Working Through Nanobody Swaps Against a Histone Acetyltransferase

The target is a histone acetyltransferase from a Burkholderiaceae bacterium: MEGIQLRNMREPDIAAVFAIQREQYGDGFIEPDHVLSARLAAFPQTAWVAADDAGICAYLVGYPSVVGQVTPLGGIFAAHEHPDTMYLHDLAVARRATGSGVAGALIRHAWRTGIGMGVHCSSLVSVQDSQAFWRRHGYGELGLMDERQQEHLATYGQAANYMVRTLD

The starting binder is a 115-residue nanobody: QVQLVESGGALVQPGGSLRLSCAASGFDVNKGLFRWYRQAPGKEREWVAGMLWSTGYTSYEDSVKGRFTISRDDARNTVYLQMNSLKPEDTAVYYCNVEYKGEYWGQGTQVTVSS

Backbone model:
């Protein structure tokens, strides 16, 4: 993490965030920049970037949500009256910052923010080969009861899993 | 150290009921993600039900939905699986599992549904 600083995401960061998204995801997972902007406007306190000397090198966006609810691919972040989890929607690291520890730092920052907001869980959808990564961060798979939430999960493809952990 | 001890497995007739217990010790159960799995002879282990203890959120595999209920007893640090309307295809070794700073398994309890 030498030379890397974490901070809240700001509107001018969206272009760099979108560029990292294009670098790291296949076409089926790309979300338009107006969606990224709308999410930032709605939940500025739970959107983060990491920056090095070359600029933004990683990002993490999430929001306070309810266990058992999944944001569909391309969906908005909906406000909840009684949130109980820090939902992590999207984490991406630029290739130049791979292996720097920045992903773990962003994740731990999100956990601390969630605890400060009064939530004691974190939840997410893992795609493709990311399950082992999230398991190393203490997440485990949990099935979804609601058919609508199963449909939301399905927007990420057949290999997607809903995962949760309790925060310390 | 995390320990899970299952009990309650038995031989029952089709249509019968059983309650499995999973006594948990060695950690703060309020931070656990609890699951039941089962493994029938010659088959892969399959997920049956899950519960995030802290919120009480529960979920079920489709074939047991409406028949099985996962629950907890805070005073006894115990997770239950109430199994109703049992069918021969429910015959399996049932395993308790917890995700808490790693994944931990009980030794299993045999459920046999046979006329």
């Amino acid at each position: 993490m030498e030379g890397i600083q974490l901070r809240n995401m700001r509107e001018p960061d969206i272009a760099a965030v979108f560029a990292i998204q294009r670098e790291q995801y296949g076409d089926g997972f790309i979300e338009p920049d107006h969606v990224l902007s709308a999410r930032l406007a709605a939940f500025p306190q739970t959107a983060w970037v990491a920056a090095d000397d070359a600029g933004i090198c990683a990002y993490l966006v999430g929001y306070p949500s309810v266990v058992g609810q999944v944001t569909p691919l391309g969906g908005i972040f909906a406000a909840h009256e009684h949130p109980d989890t820090m939902y992590l929607h999207d984490l991406a690291v630029a290739r130049r910052a791979t292996g720097s520890g920045v992903a773990g730092a962003l994740i731990r920052h999100a956990w601390r923010t969630g605890i400060g907001m009064g939530v004691h869980c974190s939840s997410l959808v893992s795609v493709q080969d990311s399950q082992a990564f999230w398991r190393r961060h203490g997440y485990g798979e949990l099935g979804l009861m609601d058919e609508r939430q199963q449909e939301h999960l399905a927007t990420y493809g057949q290999a997607a899993n809903y995962m949760v952990r309790t925060l310390d | 150290q995390v320990q899970l001890v299952e009990s309650g497995g038995a031989l029952v007739q089709p249509g019968g009921s059983l309650r499995l217990s999973c006594a948990a010790s060695g950690f703060d159960v309020n931070k656990g993600l609890f699951r039941w799995y089962r493994q029938a002879p010659g088959k892969e282990r399959e997920w049956v039900a899950g519960m995030l203890w802290s919120t009480g959120y529960t979920s079920y595999e489709d074939s047991v939905k409406g028949r099985f209920t996962i629950s907890r007893d805070d005073a006894r640090n115990t997770v239950y699986l109430q199994m109703n309307s049992l069918k021969p295809e429910d015959t399996a070794v049932y395993y308790c599992n917890v995700e808490y700073k790693g994944e931990y398994w009980g030794q299993g309890t045999q459920v046999t549904v046979s006329s």

The site combines the target's G140 to M145 loop, loop residues V67 and G68, and strand residues including D84, C121, V164 and T166. Numbering runs sequentially along each chain, without an antibody scheme. All structures and binding outcomes here are computed, not measured. Each candidate makes one swap in the incumbent, the best binder so far.

Problem: Would you keep the Y57->F candidate or drop it?

Solution: Drop it; predicted binding suffers badly. Y57, in the binder's CDR2, rests against target V67, G68 and L142 and hydrogen-bonds to the backbone of M145. Phenylalanine preserves the packing but, lacking the hydroxyl, loses the bond, which suggests that this bond matters greatly.

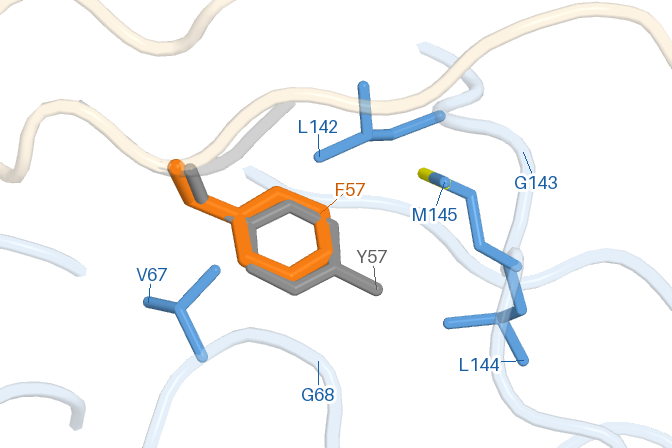
Y57->F, with the old side chain in gray, the new in orange, and target residues including V67, L142 and M145 in blue. Here and below, any dashes link polar atoms that lie close in one sampled model; a bond that most other predictions lack is treated as absent in the text.

Problem: Weaker or stronger: the binder with G50->R?

Solution: Much weaker, by prediction. G50, also in CDR2, only grazes target L142, and with arginine there the complex cannot be modelled reliably. Glycine has no side chain, so a long, charged replacement may have nowhere to go.

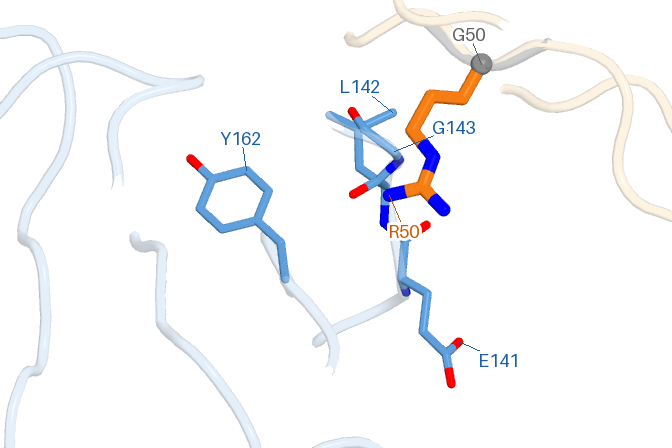
G50->R overlaid on the incumbent's pose, with target E141, L142, G143 and Y162.

Problem: If the binder carried Y57->L, would its binding to the target get stronger?

Solution: No, it is expected to weaken sharply instead. No trustworthy pose emerges. Leucine is hydrophobic, but it has neither the flat ring that lies against target V67, G68 and L142 nor the hydroxyl that reaches M145, and both are plausibly missed.

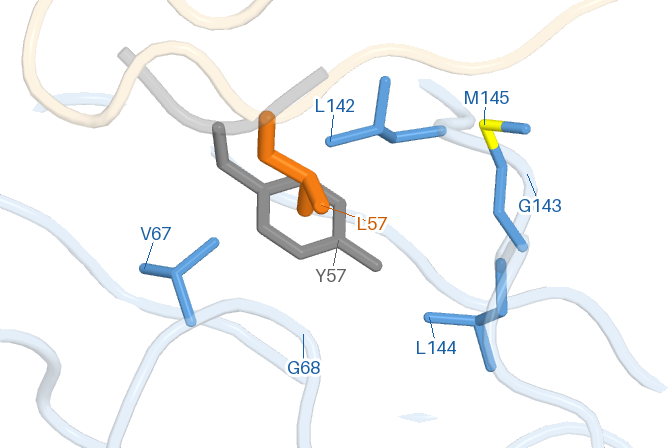
Y57->L beside target V67, G68 and L142 through M145.

Problem: Judge the G50->Y candidate: does binding to the target drop?

Solution: Yes, predicted binding drops steeply. The light touch on target L142 gives way to an uncertain placement of the whole binder. Since neutral tyrosine fares as poorly as arginine, bulk is a likelier cause than charge.

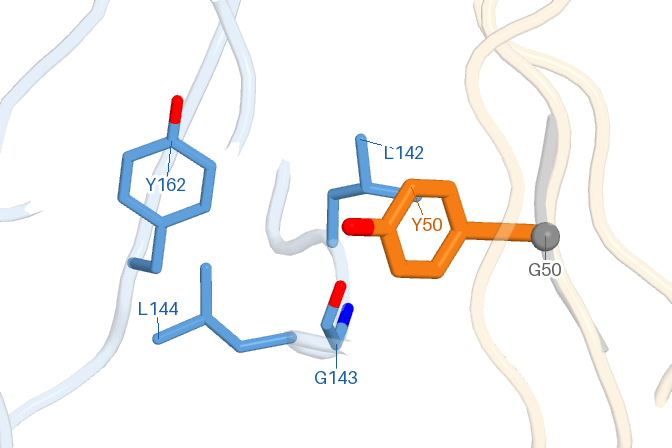
G50->Y overlaid on the incumbent's pose, with target L142, G143, L144 and Y162.

Problem: Is L33->F a neutral change as far as binding goes?

Solution: No, it is predicted to be highly detrimental. L33, in the binder's CDR1, nestles against target G140, L142 and V164. Phenylalanine is also nonpolar, yet gives no dependable pose. Its larger, rigid ring probably fits this patch poorly.

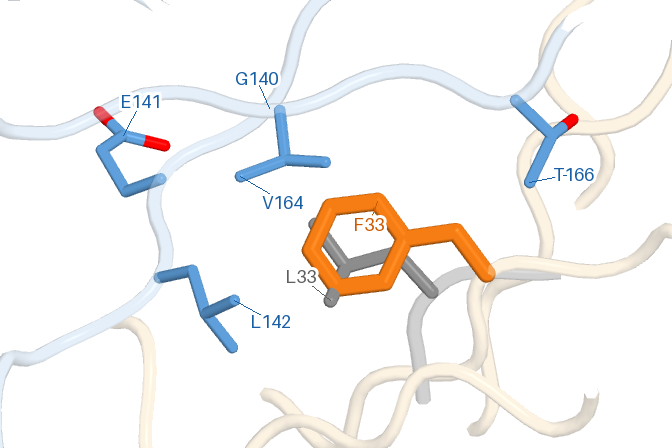
L33->F with target G140, E141, L142, V164 and T166.

Problem: Would you keep the K31->D candidate or drop it?

Solution: Either way; computed binding hardly shifts, and the incumbent retains K31. This CDR1 lysine leans on target T166, whereas aspartate just brushes T166 and D168. Tolerance of a charge reversal suggests that the side chain contributes little.

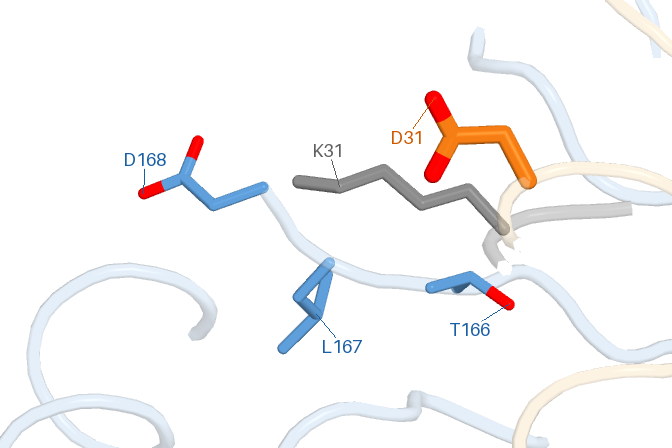
K31->D near target T166, L167 and D168.

Problem: Weaker or stronger: the binder with Y57->H?

Solution: Far weaker, as modelled. Histidine offers a ring and can form hydrogen bonds, but no convincing complex results. Being shorter and more polar than tyrosine, it may be unable to cover target V67, G68 and L142 while reaching the M145 backbone.

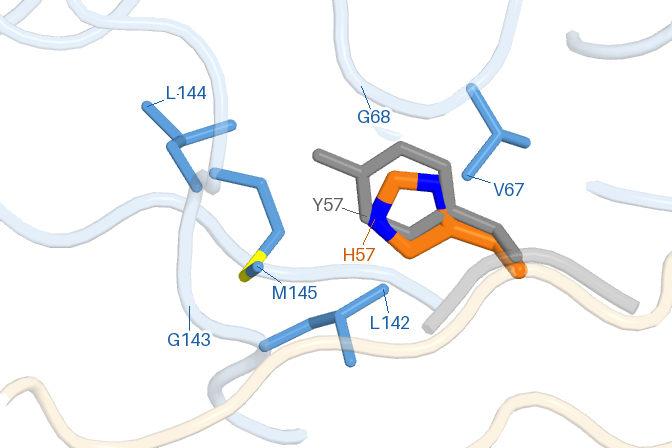
Y57->H beside target V67, G68 and L142 through M145.

Problem: If the binder carried N30->S, would its binding to the target get stronger?

Solution: Yes, it is predicted to get stronger, and this candidate becomes the incumbent. Position 30 lies in CDR1 at the edge of the interface, where asparagine and serine alike only skim target T166. The contacts do not explain the gain, though a smaller residue might help the loop settle.

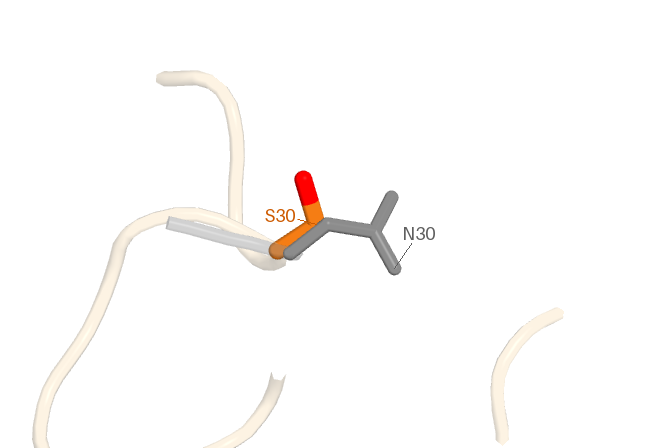
N30->S, with no target residue close enough to be drawn.

Problem: Judge the L33->D candidate: does binding to the target drop?

Solution: Yes, computed binding drops a long way. Leucine's packing against target L142 and V164 is replaced by no reliable arrangement at all. Burying a carboxylate against nonpolar side chains is costly; taken with the phenylalanine result, this suggests that both shape and hydrophobicity matter here.

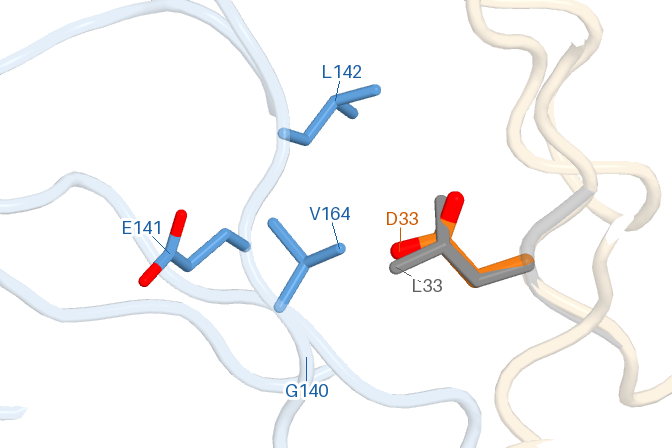
L33->D overlaid on the incumbent's pose, with target G140, E141, L142 and V164.

Problem: Is S59->I a neutral change as far as binding goes?

Solution: No, it is very detrimental in the prediction. S59, in the binder's CDR2, hydrogen-bonds to the backbone of target G143 and sits against G143 and M145. Isoleucine touches the whole stretch from L142 to M145 but cannot make that bond. Binder Y57 gains a bond to the target's G143 backbone, while binder W47 loses contact with that glycine. Broader packing seems a poor substitute for a small polar side chain.

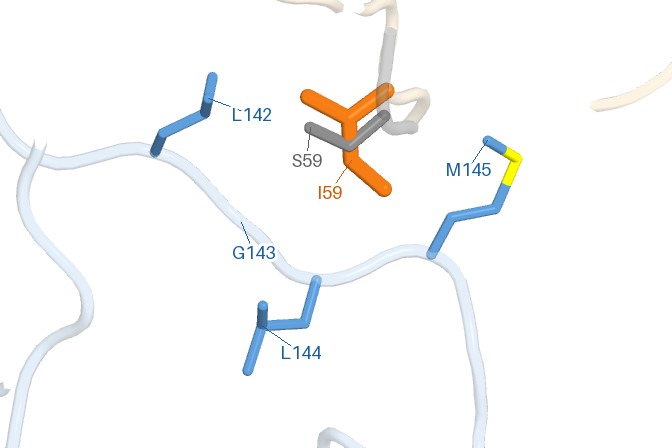
S59->I along target L142, G143, L144 and M145.

Problem: Would you keep the Y57->N candidate or drop it?

Solution: Drop it; modelled binding suffers severely. The binder's position becomes uncertain. Asparagine can hydrogen-bond, but it is probably too short to reach the backbone of target M145, and it has no ring to lay against V67, G68 and L142.

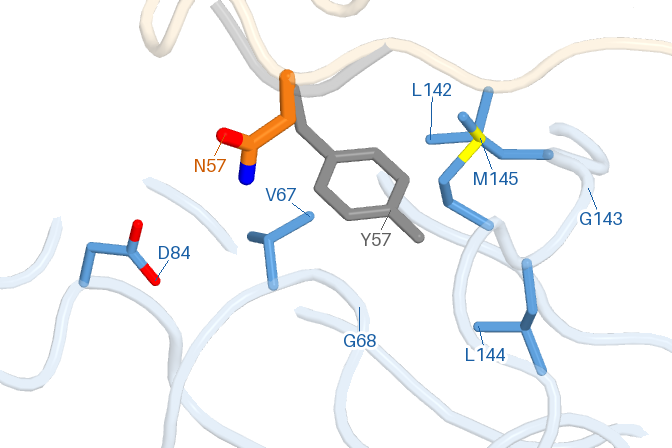
Y57->N overlaid on the incumbent's pose, with target residues including V67, G68, D84, L142 and M145.

Problem: Weaker or stronger: the binder with E99->Q?

Solution: Stronger, by prediction, so the swap joins N30->S in the incumbent. In the binder's CDR3, E99 simply rests on target G140. Glutamine instead hydrogen-bonds to the backbones of target G138 and T166 and lies against R165 and T166. Its neutral amide can donate as well as accept hydrogen bonds, which likely suits exposed backbone better than a carboxylate does.

Neighbors adjust too. Binder R35 gains packing and a backbone bond at target G140, binder L33 trades target G140 for T166, and binder K31 lets go of target T166 and L167.

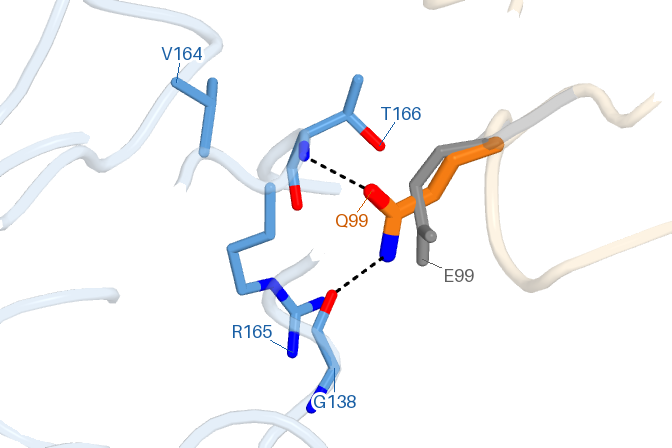
E99->Q, with the earlier binder overlaid on the new pose beside target G138, V164, R165 and T166.

Problem: If the binder carried R35->E, would its binding to the target get stronger?

Solution: No, it is expected to weaken greatly instead. In the incumbent's CDR1, R35 touches target G140 and hydrogen-bonds to the backbones of G140, E141 and V164. Glutamate yields no credible pose, presumably because this shorter, negative side chain cannot donate bonds to backbone carbonyls.

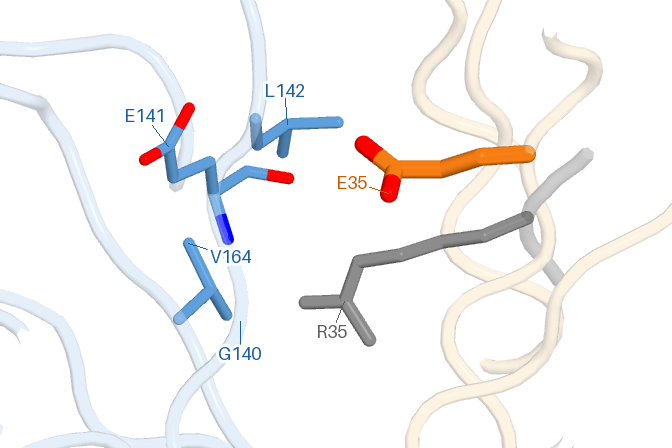
R35->E with target G140, E141, L142 and V164.

Problem: Judge the S59->T candidate: does binding to the target drop?

Solution: Yes, predicted binding drops heavily. Threonine keeps serine's contacts, including the bond to target G143, and adds one with L142, but the pose shifts. Binder R35 loses its hold on target G140, binder L33 slides from target T166 to G140, and binder K31 returns to T166. A lost hydrogen bond therefore cannot explain both swaps at position 59. Threonine and isoleucine both branch close to the backbone, and that bulk may crowd the target loop.

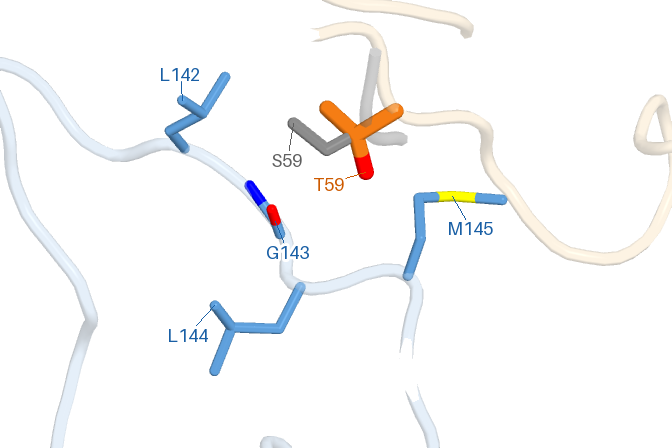
S59->T along target L142, G143, L144 and M145.

Problem: Is G50->D a neutral change as far as binding goes?

Solution: No, it is computed to be strongly detrimental. Aspartate presses against target L142 and bonds to the G143 backbone, but the binder moves. Its L33 loses target L142, V164 and T166 while picking up G140, and its K31 regains T166. The new contacts appear to come at the cost of hydrophobic packing, again suggesting that position 50 has no room to spare.

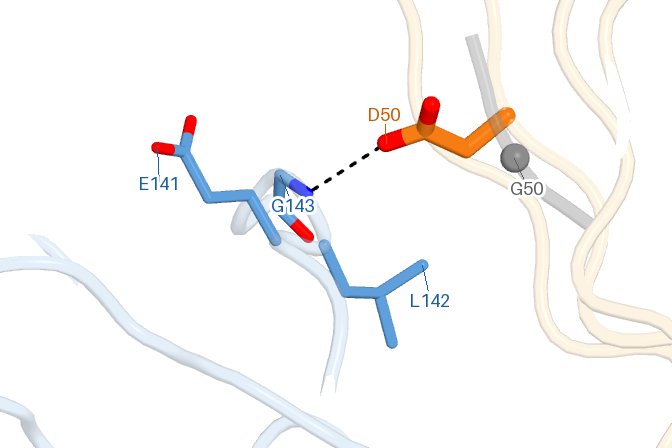
G50->D next to target E141, L142 and G143.

Problem: Would you keep the R35->K candidate or drop it?

Solution: Drop it; predicted binding suffers, though less than with glutamate. Lysine retains the backbone bond to target E141 but loses those to G140 and V164. In the binder's framework, W47 parts from target E141 and L142, and packing also rearranges at binder K31, L33 and L52. Positive charge alone seems insufficient, as arginine's broad guanidinium group can bridge backbone sites that lysine's single amine does not.

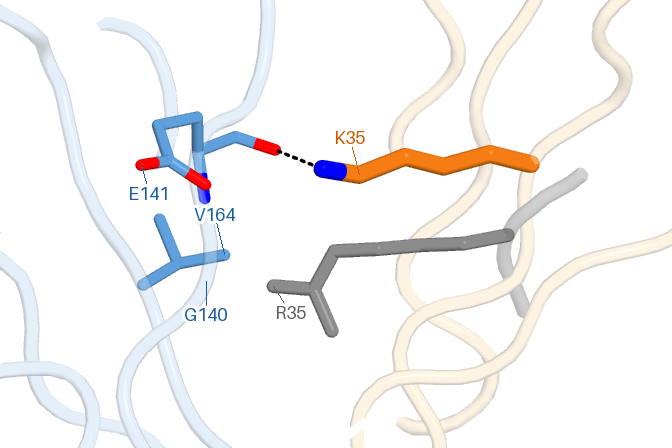
R35->K with target G140, E141 and V164.

The best design overall carries N30->S + E99->Q, and is predicted to bind far better than the start, with a confidently modelled interface: QVQLVESGGALVQPGGSLRLSCAASGFDVSKGLFRWYRQAPGKEREWVAGMLWSTGYTSYEDSVKGRFTISRDDARNTVYLQMNSLKPEDTAVYYCNVQYKGEYWGQGTQVTVSS

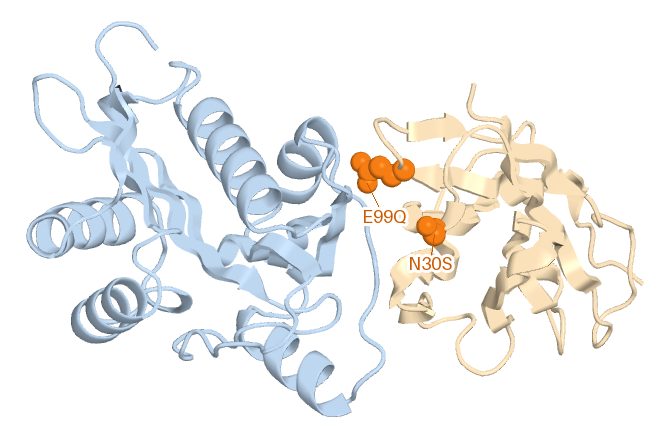
The whole final complex, with the target pale blue, the binder pale orange, and the side chains from N30->S + E99->Q as orange spheres.

Against this target, the predictions favor a binder that hydrogen-bonds to exposed backbone and fits closely against the nonpolar residues beside it. The bonds come from arginine at binder position 35 (to target G140, E141 and V164), tyrosine at 57 (to G143 and M145), serine at 59 (to G143) and glutamine at 99 (to G138 and T166). Leucine at binder position 33 covers target L142 and V164, while the tyrosine ring covers V67, G68 and L142. Binder W47, L52, Y60 and K101 add packing, though no swap tests them.

At the binder's edge, the predictions prefer serine to asparagine at 30 and accept either lysine or aspartate at 31. They argue against replacing glycine at 50, branching at 59, putting a ring or an acid at 33, or trading Y57 or R35 even for a close chemical relative. Extra contacts at one position are best avoided when they disturb the fit of its neighbors.